A nanobody against a BolA family transcriptional regulator

We began with a 120-residue nanobody set against a BolA family transcriptional regulator from Betaproteobacteria. Every structure and outcome here came from computation, and none from an assay.

The target sequence: MEIEVILRQRLVDCLNPTELSIVNESHLHAGHVGAAGGAQHFAIRIVSPQFAGIKRMAQHRLVYAAVADLIPHPIHALRIDAKTP

The starting nanobody: QVQLQESGGGLVQAGGSLRLSCAASGRTDSILLMAWFRQTPGKEREFVAAIFSDDGVTLYADSVKGRLTISRGNAKNTVSLQMNVLKPDDTAVYYCAALVFIDDILAYYWGQGTQVTVSS

Residues are numbered sequentially along each chain, not by an antibody scheme. In the starting model, the binder's CDR3 ran alongside a target strand, with backbone hydrogen bonds from D104 to the target's I80 and from L106 to its L78. The binder's L32, L33, F52, L99, F101 and L106 covered a target helix carrying M57, H60, R61 and Y64. Its D54 and D55 formed salt bridges with R61, and D104 formed one with R56. Farther along, the binder's F37, Y108 and W110 gathered around P72 in a target loop.

Each step mutated the best design so far, which we call the template, and was judged against it.

Step 1. Carrying D to E at position 55, the binder was predicted to attach much less firmly. This CDR2 residue kept its salt bridge with the target's R61, while the binder's L32 lost contact with the target's Y64. Glutamate has the same charge as aspartate but an extra methylene, which may have shifted the neighbouring loops. The contacts hardly accounted for so large a drop, and the template kept D55.

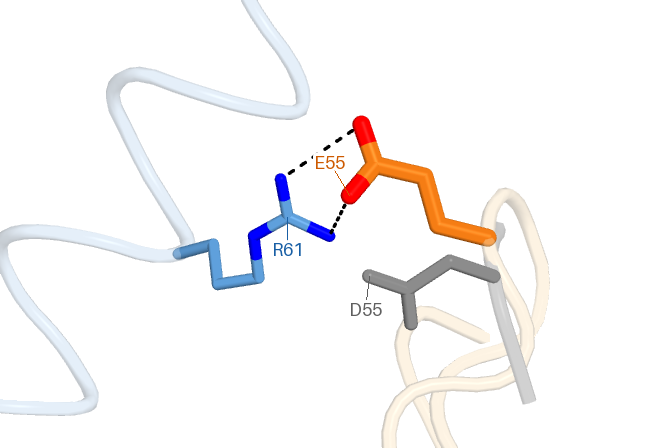
D to E at position 55 beside the target's R61, with the old side chain gray, the new one orange and target residues blue. Only one of the repeated predictions is pictured each time, with dashes for its possible hydrogen bonds; only those that persist from model to model count as bonds in the text.

Step 2. The variant with I to G at position 105 had far lower predicted affinity than the template. In CDR3, I105 had rested against R79 of the target strand. With glycine, the model could not place the binder reliably, so there were no new contacts to read. Glycine removes the side chain and loosens the backbone, and either could have unsettled the pairing with the strand. I105 stayed.

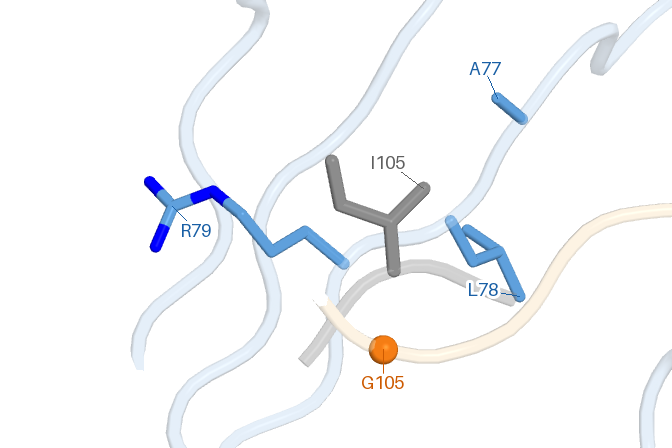
I to G at position 105, with the target's A77, L78 and R79.

Step 3. Y to A at position 108 yielded a much looser binder in the prediction. The tyrosine, in CDR3, had lain against the target's I71 and P72, and the alanine variant had no trustworthy docked structure. Aromatic rings stack well against proline, and a methyl group probably could not cover that patch. The template kept Y108.

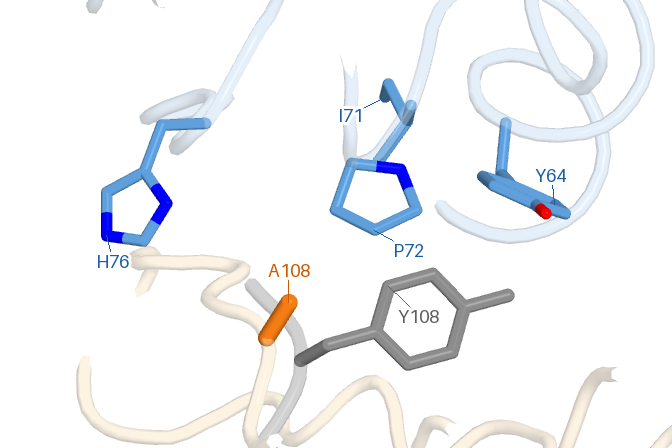
Y to A at position 108, with the target's Y64, I71, P72 and H76.

Step 4. The computed effect of F to L at position 52 was a large reduction in binding. The CDR2 phenylalanine had met both R61 and Y64 on the target helix, whereas leucine only grazed R61. A new contact between the binder's L106 and the target's L78 did not compensate. A flat ring may suit the long arginine side chain better than a branched aliphatic group does. F52 was retained.

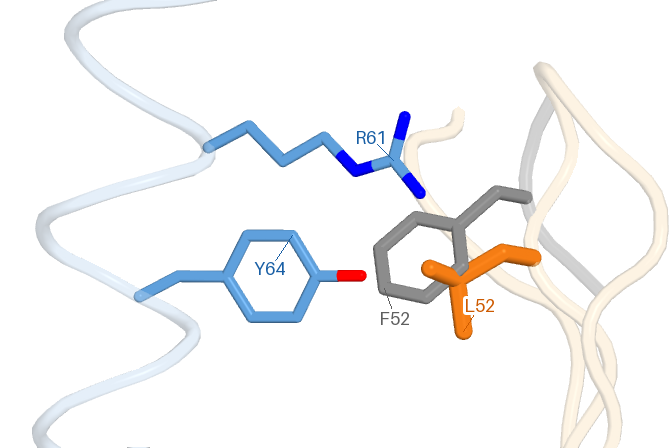
F to L at position 52, with the target's R61 and Y64.

Step 5. With L to Y at position 32, F to V at position 52 and L to F at position 106 in place, the target was predicted to be engaged far worse than by the template. All three original binder residues had touched the target's Y64, from CDR1, CDR2 and CDR3 respectively. The variant's placement was too uncertain to interpret. Adding two rings and removing another may have spoiled the fit around the helix, but no single mutation could be blamed, and none was kept.

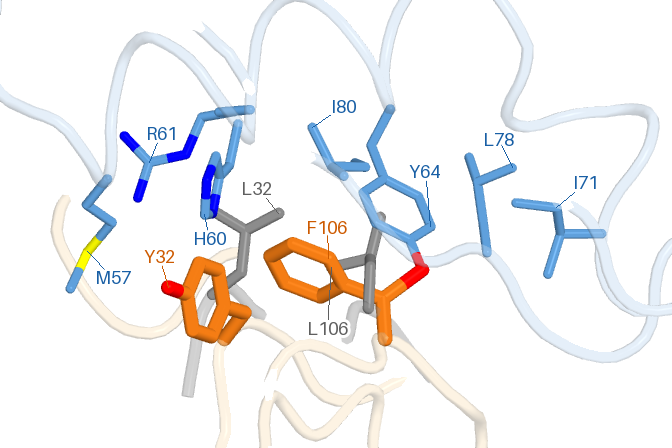
L to F at position 106 and L to Y at position 32, with the target's M57, H60, R61, Y64, I71, L78 and I80.

Step 6. The likely effect of L to M at position 106 was that binding got stronger. Methionine preserved leucine's contacts with the target's Y64 and I80 and the backbone hydrogen bond to L78, and it also reached H60. Its unbranched, flexible chain plausibly fitted the space between helix and strand more comfortably. This variant became the template.

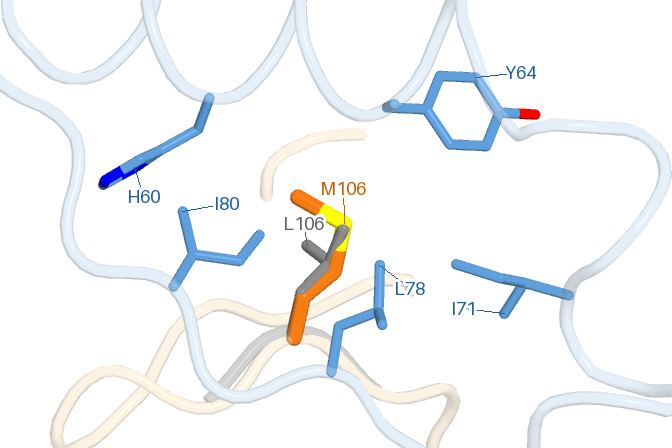
L to M at position 106, with the target's H60, Y64, I71, L78 and I80.

Step 7. Carrying L to I at position 33, the binder was expected to hold the target much less firmly. Both residues touched the target's Y64 from CDR1, so the contacts offered no explanation. Isoleucine branches closer to the backbone and may have strained the loop. The template kept L33.

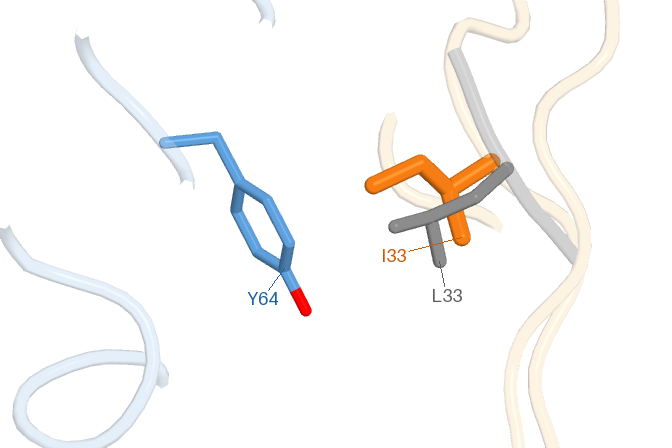
L to I at position 33, with the target's Y64.

Step 8. The variant with F to S at position 101 had higher predicted affinity than the template. The CDR3 phenylalanine had leaned on the target's H60 and I80, whereas serine touched M57 and formed a hydrogen bond with H60. Meanwhile, the binder's M106 traded its contact with H60 for one with L78. The ring may have been too bulky here, with a smaller residue letting the loop settle. S101 joined M106 in the template.

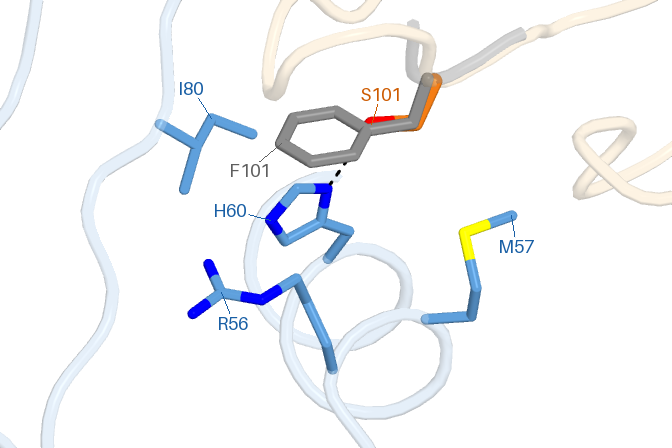
F to S at position 101, with the target's R56, M57, H60 and I80.

Step 9. F to Y at position 52 yielded a binder predicted to be about equivalent to the template. Tyrosine stayed against the target's R61 but no longer touched Y64. Set beside the leucine result, this suggested that a ring against R61 mattered more than the contact with Y64. Without a gain, the template kept F52.

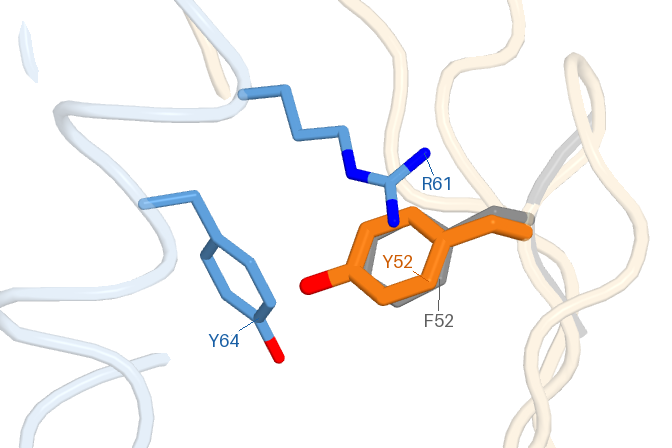
F to Y at position 52, with the target's R61 and Y64.

Step 10. The modelled effect of D to N at position 104 was roughly neutral. The salt bridge from this CDR3 residue to the target's R56 became a hydrogen bond, while the contact with H60 and the backbone bond to I80 persisted. The negative charge therefore seemed dispensable. The template was unchanged.

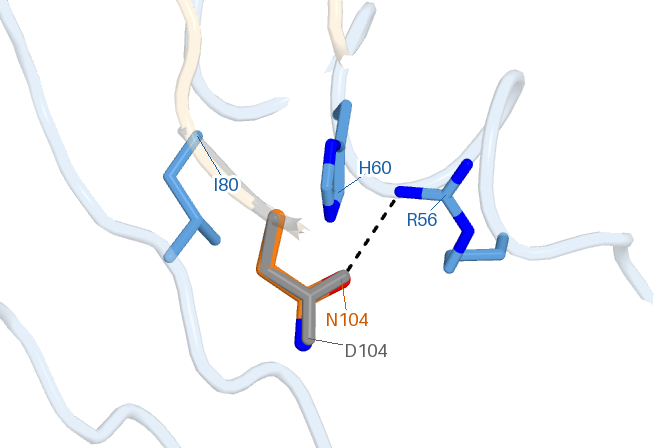
D to N at position 104, with the target's R56, H60 and I80.

Step 11. With Y to F at position 108 in place, the target was engaged about as well as by the template, according to the model. Phenylalanine covered the target's I71 and P72 just as tyrosine had, which pointed to the ring, rather than the hydroxyl, as the useful part. Y108 remained.

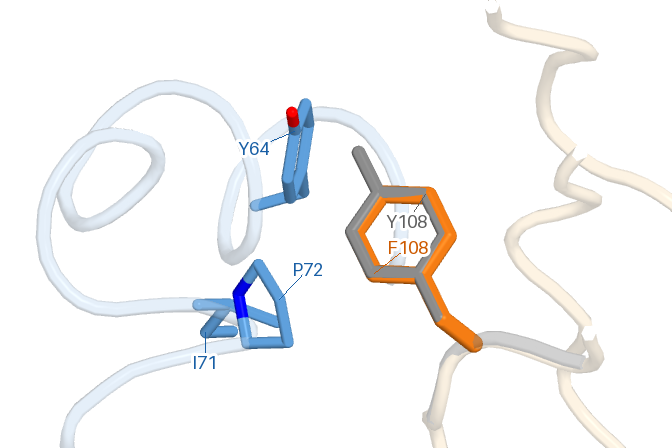
Y to F at position 108, with the target's Y64, I71 and P72.

Step 12. The predicted effect of A to S at position 107 was that binding got neither appreciably stronger nor weaker. Both small side chains sat against A77 of the target strand, and the added hydroxyl found no new partner on the target. The template kept A107.

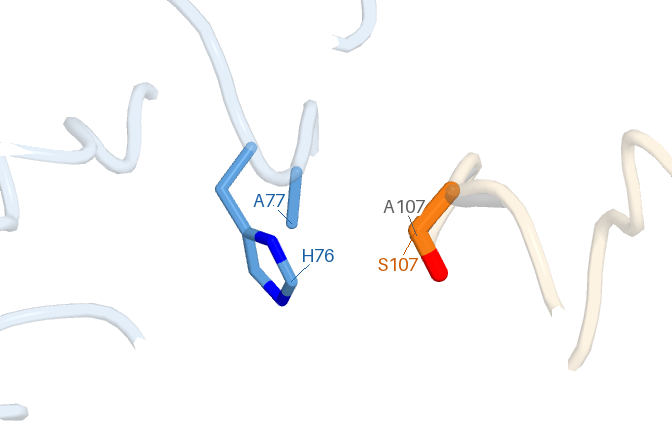
A to S at position 107, with the target's H76 and A77.

Step 13. Carrying M to Y at position 106, the binder was predicted to attach far less firmly. Tyrosine kept the backbone bond to the target's L78 and the contact with I80, and it touched and hydrogen bonded to H60, but it gave up methionine's side-chain contacts with Y64 and L78. The binder's S101 lost its hold on M57 and H60, and its L32 moved from H60 to Y64. The rigid ring apparently disturbed its neighbours, at a cost one new hydrogen bond could not repay. M106 stayed.

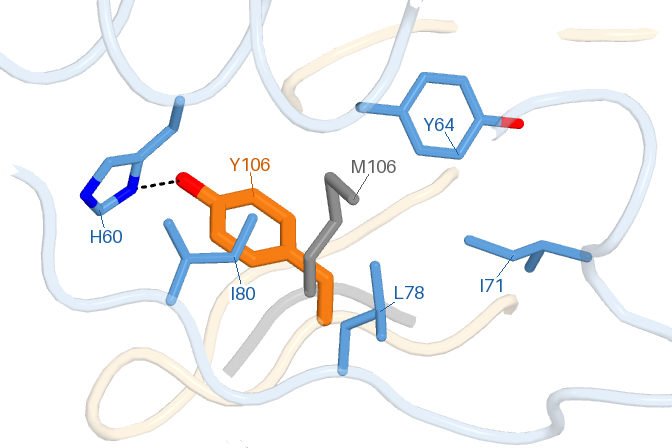
M to Y at position 106, with the target's H60, Y64, I71, L78 and I80.

Step 14. The variant with Y to H at position 108 had much lower computed affinity than the template. Where tyrosine had covered the target's I71 and P72, histidine left the binder without a dependable placement. Together with alanine and phenylalanine, this implied that the patch needed a large, hydrophobic ring, and that imidazole was too small or too polar. Y108 was kept.

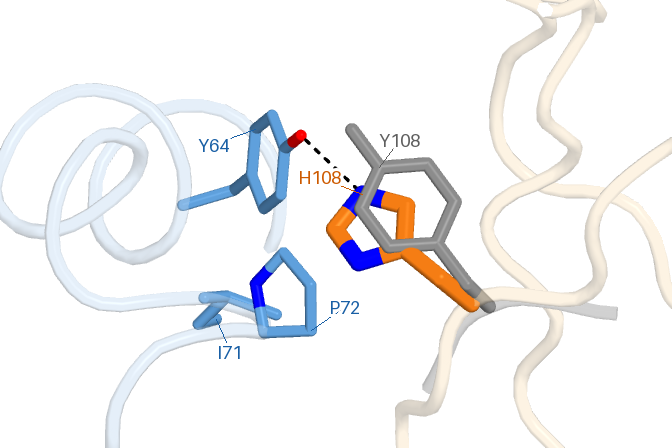
Y to H at position 108, with the target's Y64, I71 and P72.

Step 15. F to Y at position 52, S to V at position 101 and D to N at position 104, applied together, yielded a tighter binder in the prediction. Y52 touched only R61 on the target. V101 rested against H60, giving up serine's hydrogen bond and its contact with M57. N104 lost R56 and H60 but kept the backbone bond to I80. The binder's L32 shifted from H60 to R61, and its M106 from L78 to H60. Since the mutations at 52 and 104 had each been neutral alone, a compact hydrophobic valine was a plausible contributor, but it was never tested singly. All three entered the template.

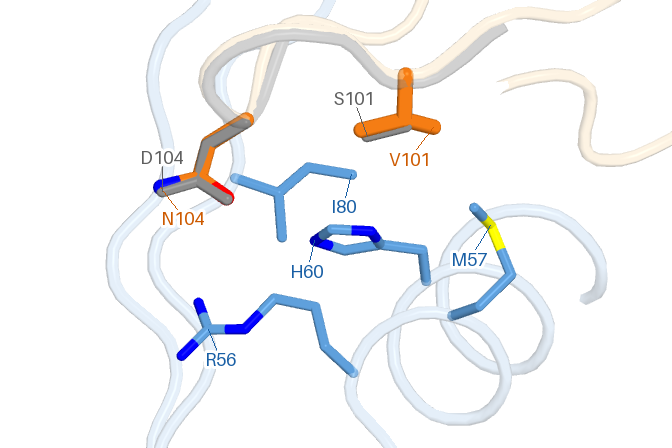
D to N at position 104 and S to V at position 101, with the target's R56, M57, H60 and I80.

Step 16. The computed effect of Y to F at position 52, judged against the template, was about neutral. Phenylalanine stayed against the target's R61 and regained Y64, while the binder's Y108 lost a hydrogen bond to Y64. The two rings again looked interchangeable, and the template kept Y52.

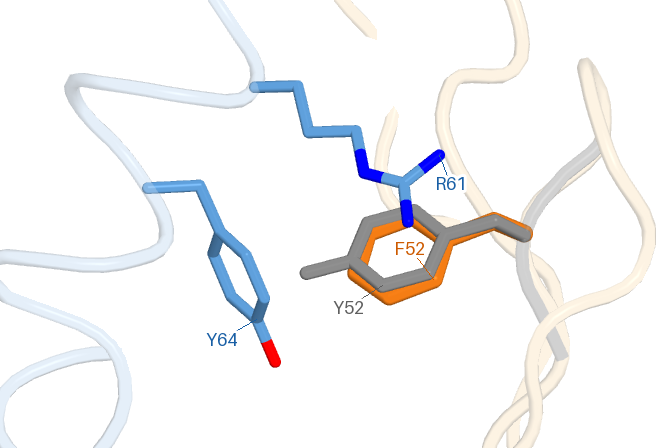
Y to F at position 52, with the target's R61 and Y64.

The best design overall was the one from step 15, which differed from the start at Y52, V101, N104 and M106. Its interface was modelled with confidence, and its predicted binding was far better than that of the starting nanobody.

Its sequence: QVQLQESGGGLVQAGGSLRLSCAASGRTDSILLMAWFRQTPGKEREFVAAIYSDDGVTLYADSVKGRLTISRGNAKNTVSLQMNVLKPDDTAVYYCAALVVIDNIMAYYWGQGTQVTVSS

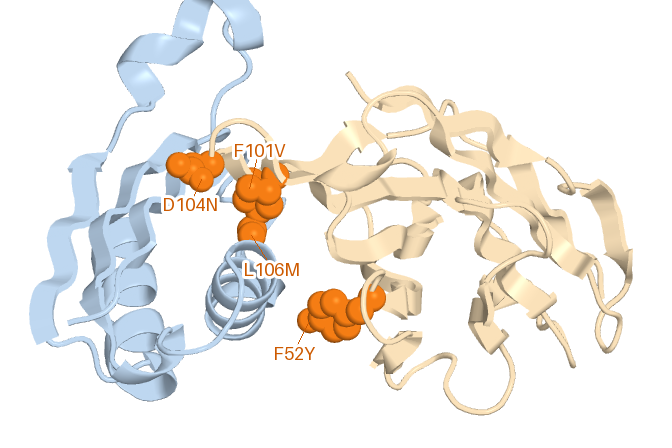
The whole final complex, with the target pale blue, the binder pale orange and the side chains that differ from the start as orange spheres.

So what did this target want? Along its strand, the predictions favored a CDR3 paired through backbone bonds from binder positions 104 and 106, with isoleucine at 105 against R79. Aspartate or asparagine served at 104, and alanine or serine at 107. Between strand and helix, they favored flexible methionine at 106 and a small residue at 101 near H60. Around the target's R61 and Y64, they favored phenylalanine or tyrosine at 52, aspartate at 55 and leucine at 33. Over I71 and P72, they favored tyrosine or phenylalanine at 108. The binder's F37, D54, L99 and W110 also made contacts but were never varied.

The predictions argued against bulky rings at 101 and 106, glycine at 105, leucine at 52, and alanine or histidine at 108. They also warned against trusting a mutation for looking conservative: glutamate at 55 and isoleucine at 33 kept their own contacts, yet each sharply weakened predicted binding.